Side-chain changes in a minibinder against a DUF2493 protein

A leucine on a helix of the DUF2493 domain-containing protein from Anaerotignum marked the site studied here. Around it lay a second leucine, a tyrosine and several glutamates, and against this surface sat an 89-residue minibinder. All structures were predicted, and every verdict on binding came from scoring their interfaces, without measurement.

Target sequence: MQGKICCFFGHRDAPDTLADDLYTAAEEMVLLEGVTTFLVGGHGNFDFLAAQTVRQLRRVYPHIRLVLVAAYASALRSPRVREGGFDEAFVPDTLAKVPFKAAIVCRNRWMVQQTDFVIAYVIRAEGGAYTAVEYARKKGKKVCLI

Starting binder sequence: NFGIKLSDEDQRKVARVYKAMVAAADRVSVEQLAEMVRESDLKPNGKRFLLSIIEEAKRRGLNTNEAIELIRQKIVEYSARKAEEEARQ

Modelled complex:
């Protein structure tokens, strides 16, 4: 059974107190929208909170998958990824020809292209999370702001 | 249970009732789960959806936690199939 996909974007300074809001939003994706796969980035506090949220959800919904989408191959070798309980972790093939400085932006765009839903914490009209969310809206993806 | 059609609002209310059942799981019986459904603000299709699952749980002799698990599974299955049907059309 092929389910829907959800990804996460948020400002680097996202507070740990978002954990409950993240869980509520992610659980609704599973219960109401048919999401079975969550894509997370591998860096920053928000990406860490998102991954923790999905790990908690897997305890209740064992069918869902947590996938790490890295911008750089070196991230795949870290203990956090190797020991982080990801069902899959990779660098998208399309990033092989991308300059180093553009890798994060291209990774984010690739994630948006794969996803049906975005859960986002964006409180400023600037930065990588804002840019990723604007790209998602332009691509017609459903955005849930927390 | 997939023969019962749930609107988006019905799905949200069903999920809310399910979460209330989880919160009360250590204090209620399977019959009390059914009473929670009957007393809820669910529309008839939402009530039929949950009550049919609870009746199956009773027939199988499930305890409260097992019944709640069956409800969770049916909600997830319903939403996944509805999403698939919408994507194909």
């Amino acid at each position: 059974m092929q389910g829907k996909i959800c990804c996460f974007f948020g400002h680097r300074d996202a507070p740990d107190t978002l954990a409950d809001d993240l869980y509520t939003a992610a659980e609704e994706m599973v219960l109401l929208e048919g999401v079975t796969t969550f894509l997370v980035g591998g860096h920053g506090n928000f990406d860490f909170l998102a991954a923790q949220t999905v790990r908690q959800l897997r305890r209740v919904y064992p069918h869902i998958r947590l996938v790490l989408v890295a911008a750089y191959a070196s991230a795949l070798r870290s203990p956090r990824v190797r020991e982080g309980g990801f069902d899959e972790a990779f660098v998208p093939d399309t990033l092989a020809k991308v300059p180093f400085k553009a890798a994060i932006v291209c990774r984010n765009r690739w994630m948006v292209q794969q996803t049906d839903f975005v859960i986002a914490y964006v409180i400023r009209a600037e930065g990588g999370a804002y840019t990723a969310v604007e790209y998602a809206r332009k691509k017609g993806k459903k955005v849930c702001l927390i | 249970n997939f023969g019962i059609k749930l609107s988006d609002e019905d799905q949200r209310k069903v999920a809310r009732v399910y979460k209330a059942m989880v919160a009360a799981a250590d204090r209620v019986s399977v019959e009390q789960l059914a009473e929670m459904v009957r007393e809820s603000d669910l529309k008839p299709n939402g009530k039929r959806f949950l009550l049919s699952i609870i009746e199956e749980a009773k027939r199988r002799g499930l305890n409260t936690n097992e019944a709640i698990e069956l409800i969770r599974q049916k909600i997830v299955e319903y939403s996944a199939r509805k999403a698939e049907e919408e994507a194909r059309q």

That leucine, target L31, met Y18 from binder helix 1 and I75 from binder helix 4. Also on helix 4, S79 hydrogen-bonded to the L31 backbone and touched target L32, R72 hydrogen-bonded to the backbone of target V60, R72 and V76 leaned on target Y61, and A83 met target K4. Binder K19 formed a salt bridge with target E27. Each round mutated the best design so far and was judged against it.

Round 1. With I75V, V76W and A80S, predicted binding was far weaker. These helix 4 positions had contacted target L31, Y61 and, faintly, M1 and G34, but the variant had no reliable placement. Trimming the contact with L31 or crowding Y61 with tryptophan may have hurt, though the effects could not be separated.

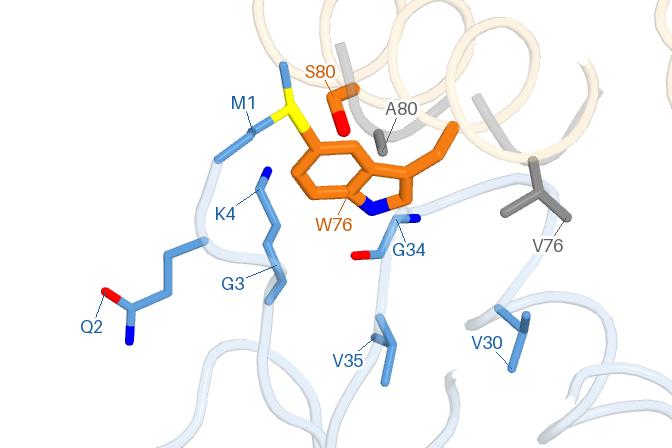
Binder V76W and A80S near target M1, V30 and G34, with old side chains gray, new ones orange and target residues blue. Here and below, any dashes link polar atoms that lie close in one sampled model; the text goes by what most predictions agree on, which may be fewer bonds.

Round 2. S79D, A80L and A83L sent computed binding sharply down, leaving no dependable model of the complex. Aspartate put a charge where serine had hydrogen-bonded to the target L31 backbone, and two leucines added bulk near the target's N-terminus. Any of these could have been responsible.

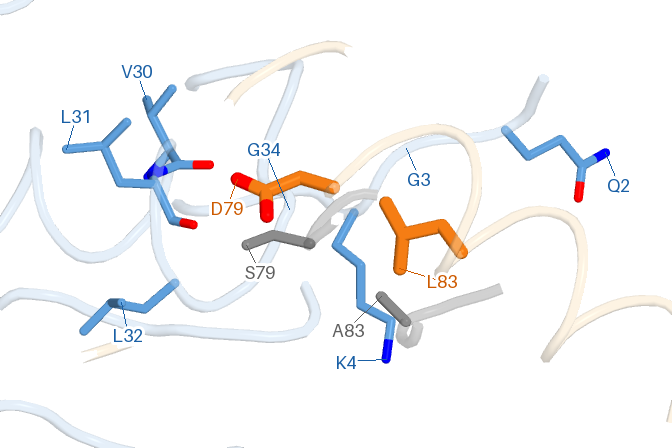
Binder A83L and S79D near target K4, L31, L32 and G34.

Round 3. A83R alone was far inferior by the score. The alanine had rested against target K4, whereas the arginine variant could not be positioned with confidence. A long, positive side chain probably suited neither the space nor the charge beside that lysine.

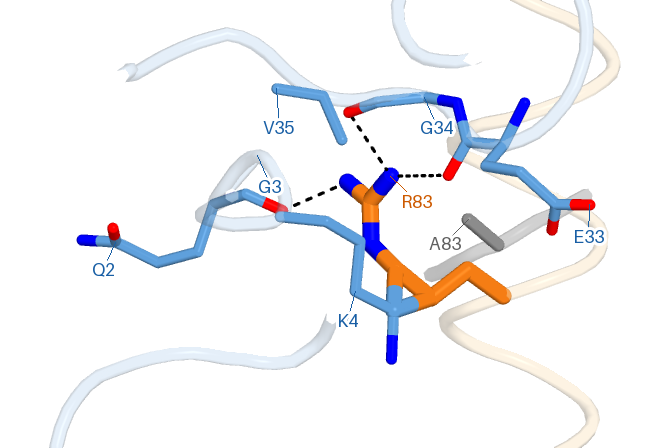
Binder A83R near target K4, E33 and G34.

Round 4. Combining I75F, S79M and E84L made predicted binding much weaker. The original residues had touched target L31, L32 and, marginally, M1; where their replacements sat was uncertain. Methionine lacks serine's hydroxyl and phenylalanine may have crowded L31, but no mutation was tested alone in this round.

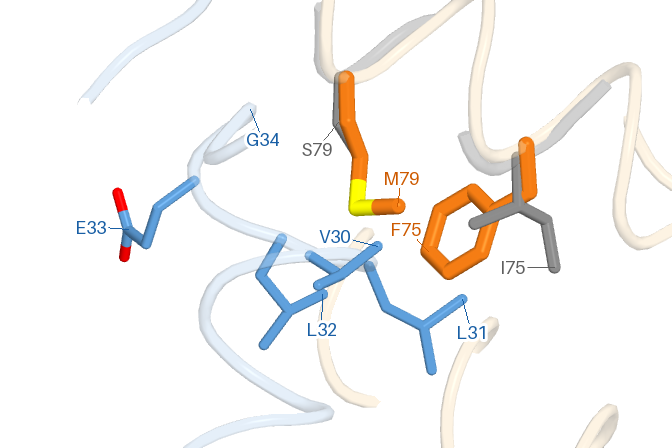
Binder S79M and I75F, laid onto the earlier pose, near target V30, L31 and L32.

Round 5. Computed binding fell steeply with R12M, V76Y and A80T. Binder R12 had grazed target L32, V76 had met Y61, and A80 had lain near M1 and G34. No convincing arrangement remained. As in round 1, an aromatic residue at position 76 came with a polar one at 80, so neither could be blamed individually.

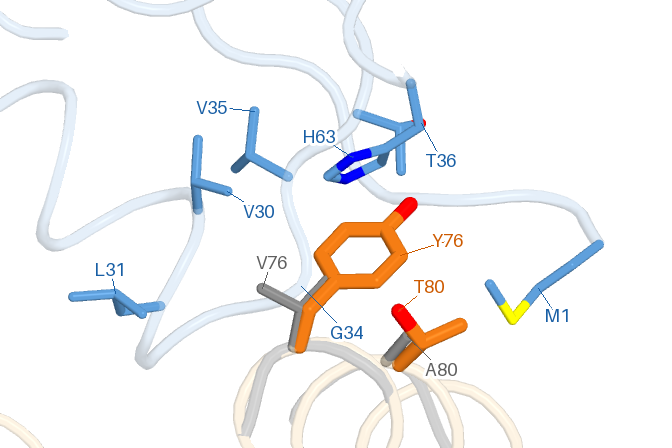
Binder V76Y and A80T, laid onto the earlier pose, near target M1, G34 and H63.

Round 6. E69A gave stronger predicted binding and was carried forward. Neither glutamate nor alanine at this helix 4 position kept a steady contact with the target, so direct contacts did not explain the gain. Alanine's preference for helices, or the removal of a negative charge, may have helped.

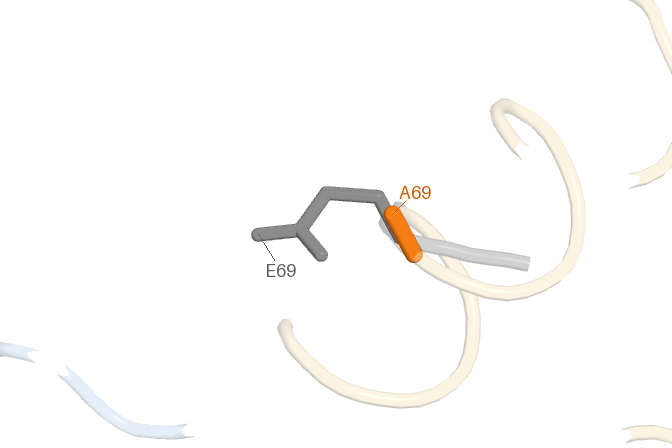
Binder E69A, with no target residue close enough to be drawn.

Round 7. Q11L was far inferior by the score to the E69A design. On helix 1, the glutamine had hydrogen-bonded to the backbone of target L32; leucine could only lie against that residue, and the binder shifted. Binder D8 and A15 gained contacts with target L32 and L31, and binder R12 paired with target E28. Meanwhile binder Y18 lost L31, R72 lost V60, and K19 lost E28, its partner in the best design so far. The rearrangement apparently cost more than it returned.

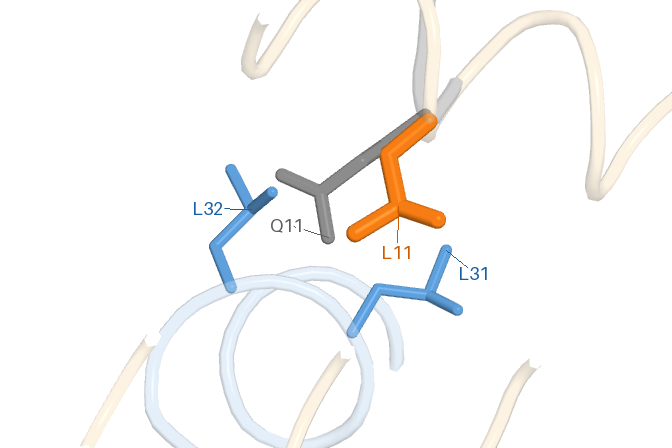
Binder Q11L near target L31 and L32, with the old binder laid onto the new pose.

Round 8. Predicted binding became far weaker with S79W. Serine had fitted against target L32 while hydrogen-bonding to the L31 backbone, and with tryptophan no trustworthy pose emerged. So close an approach to the target's main chain probably left no room for an indole ring.

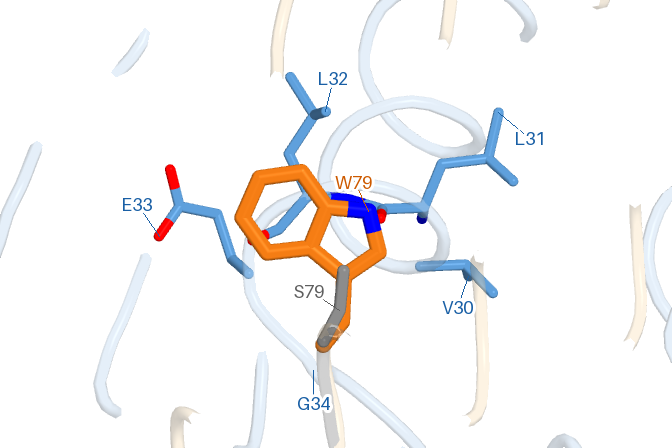
Binder S79W, laid onto the earlier pose, near target L31, L32 and G34.

Round 9. E84L on its own drove computed binding far down. The glutamate had only brushed target M1, which hardly explained why the variant lacked a settled position. A polar side chain may have suited the target's N-terminus better. This mutation could also have contributed to the loss in round 4.

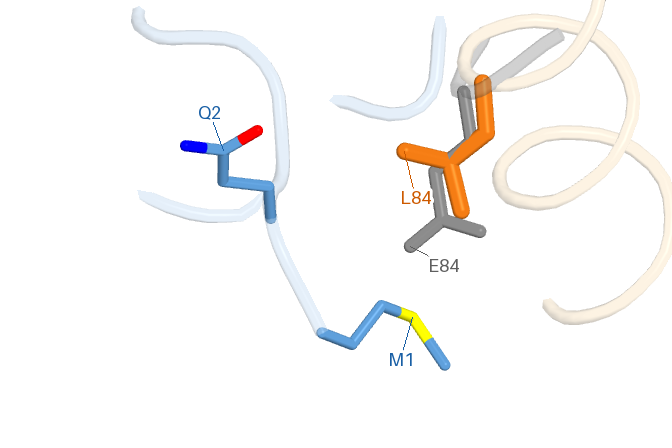
Binder E84L, laid onto the earlier pose, near target M1 and Q2.

Round 10. Y18M was inferior by the score. Methionine still contacted target L31, but neighboring binder K19 lost its salt bridge with target E28. The rigid aromatic ring may have held this part of helix 1 in place better than a flexible chain did.

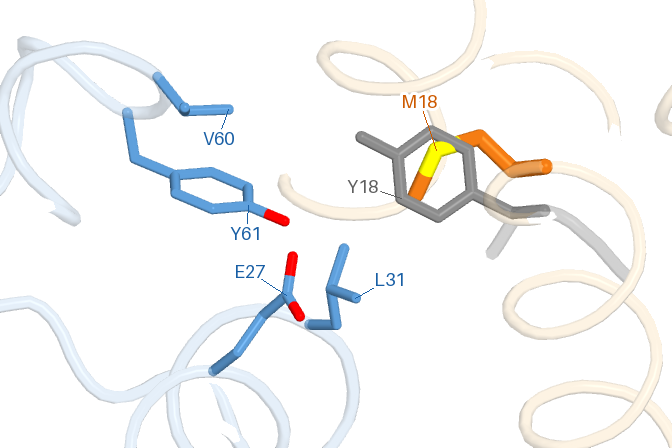
Binder Y18M near target E27, L31, V60 and Y61.

Round 11. Together, K19A, R72K and E84I left predicted binding much weaker. Alanine removed the charge that had paired with target E28, lysine replaced the arginine lying across target V60 and Y61, and isoleucine put a nonpolar group near target M1. The predicted complex was too uncertain to show new contacts, and each mutation's share remained unknown.

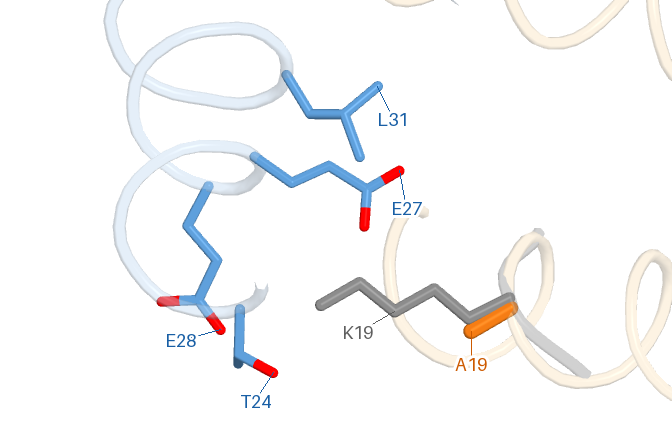
Binder K19A, laid onto the earlier pose, near target T24, E27 and E28.

Round 12. Computed binding dropped a long way with K19R, V76A and A87Y. Arginine kept the positive charge yet scarcely reached target E28. A76 still touched target Y61, with less surface to offer, and Y87 made no lasting contact where alanine had skimmed target K4. A new salt bridge from binder E86 to K4 evidently did not compensate.

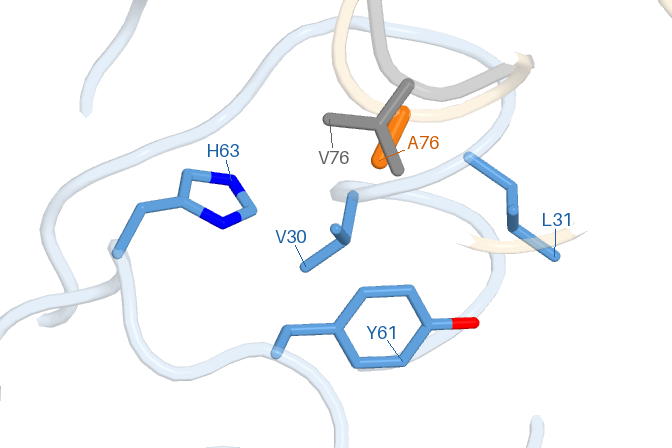
Binder V76A near target V30, L31, Y61 and H63.

Round 13. By the score, K19L was far inferior. Leucine could not reproduce the salt bridge to target E28, and the binder had no well-defined placement. This single mutation suggested that lysine mattered beside the acidic face of the target helix, consistent with rounds 11 and 12.

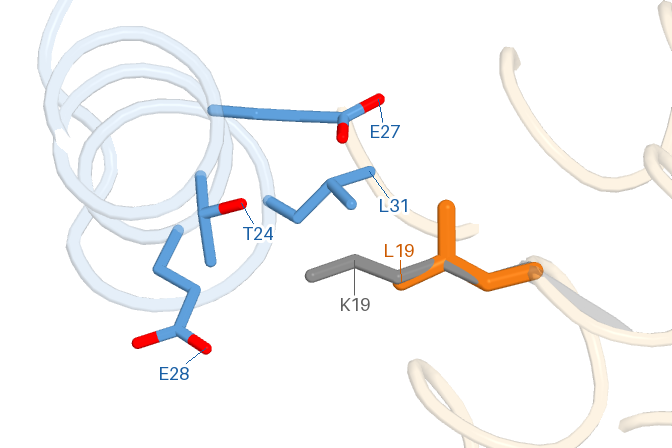
Binder K19L, laid onto the earlier pose, near target T24, E27 and E28.

Round 14. A15Y, Y18A and A80Q produced far weaker predicted binding. Tyrosine replaced a small residue just reaching target L31 and L32, alanine removed a ring that had covered L31, and glutamine added polar bulk near target M1 and G34. With no credible pose to inspect, crowding and lost packing were both plausible causes.

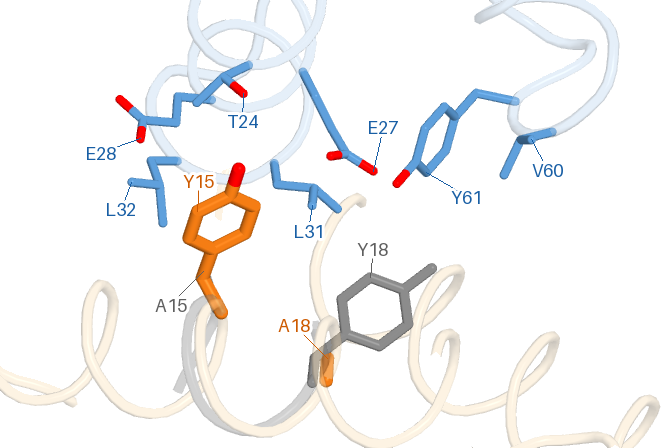
Binder A15Y and Y18A near target E28, L31, L32 and Y61.

Round 15. A15V raised computed binding greatly and joined E69A in the best design so far. Where alanine had made only glancing contact, valine nestled against target L31 and L32, and binder Q11 added packing against L32. The two extra methyl groups probably filled a hydrophobic gap between helix 1 and the leucine pair.

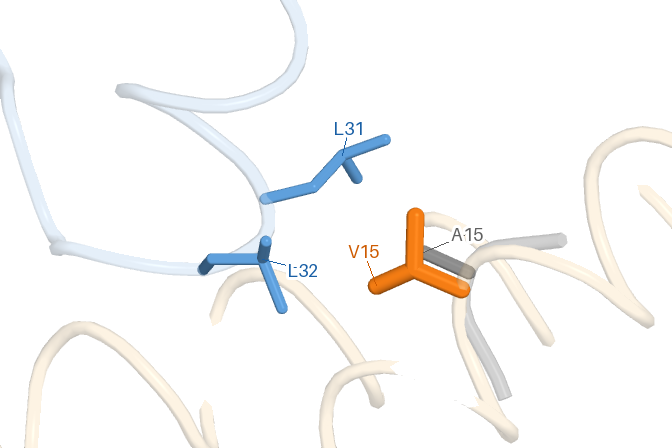
Binder A15V near target L31 and L32.

Round 16. With I75R, predicted binding was much weaker. Isoleucine had pressed against target L31, and the arginine variant could not be placed reliably. Burying a charged group against that leucine was probably too costly.

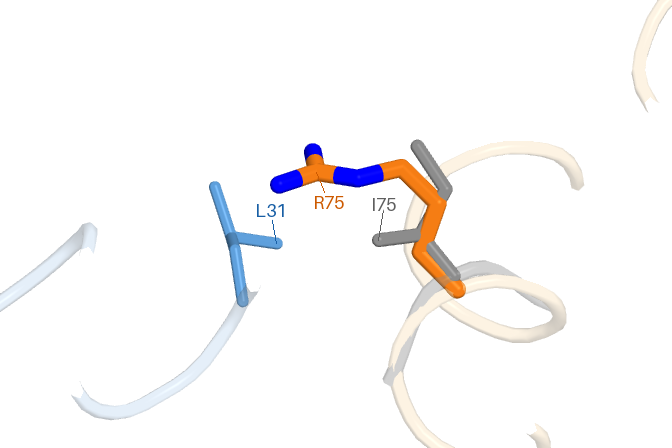
Binder I75R, laid onto the earlier pose, near target L31.

Round 17. Q11L, K74A and A80I were together superior by the score, and all were kept. L11 retained packing on target L32 without glutamine's hydrogen bond, while position 74 made no steady contact before or after. I80 settled against target M1 and T36, where alanine had hardly reached the target. Binder V76 also gained target H63, and S79 lost its packing on L32. The added hydrophobic contact at 80 was a plausible source of the gain, but no variant isolated it. Q11L, harmful alone in round 7, was at least tolerated in this company, with V15 now present.

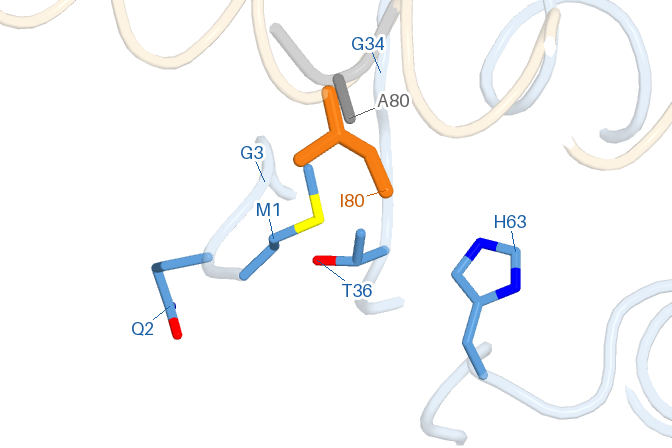
Binder A80I near target M1, G34, T36 and H63.

The best design overall came from round 17. It carried Q11L, A15V, E69A, K74A and A80I, with a confidently modelled interface and far stronger predicted binding than the start.

Final binder sequence: NFGIKLSDEDLRKVVRVYKAMVAAADRVSVEQLAEMVRESDLKPNGKRFLLSIIEEAKRRGLNTNEAIALIRQAIVEYSIRKAEEEARQ

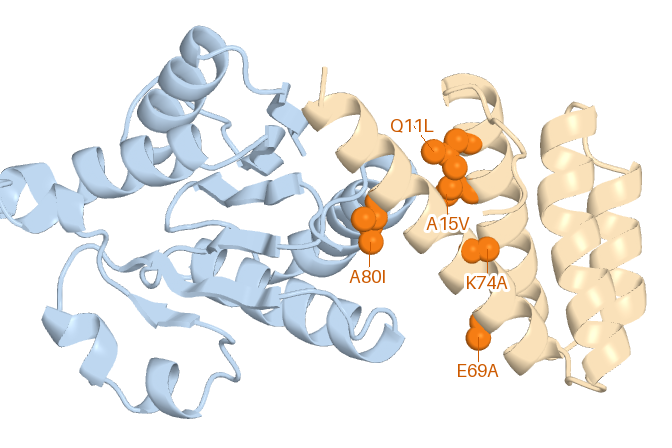
The whole final complex, with the target pale blue, the binder pale orange and side chains that differ from the start as orange spheres.

The predictions favored a close hydrophobic fit around target L31 and L32, supplied by binder V15, Y18 and I75, with L11 acceptable in some settings. Along helix 4, they favored R72 across target V60 and Y61, medium-sized aliphatic residues at 76 and 80 facing target Y61, H63, M1 and T36, serine at 79 for the L31 backbone, and alanine at 83 beside target K4. Polar contacts bordered this patch: binder K19 paired with target E28, binder E86 paired with target K4, and binder E84 hydrogen-bonded to the target Q2 backbone.

The clearest binder changes to avoid, each predicted to weaken binding on its own, were arginine at 75 or 83, tryptophan at 79, leucine at 19 or 84, and methionine at 18. New aromatic residues at 15, 75 and 76 also fared poorly, though only tested in combinations. Overall, the predictions favored modest additions of nonpolar bulk where contact was loose, with the surrounding charged residues left in place.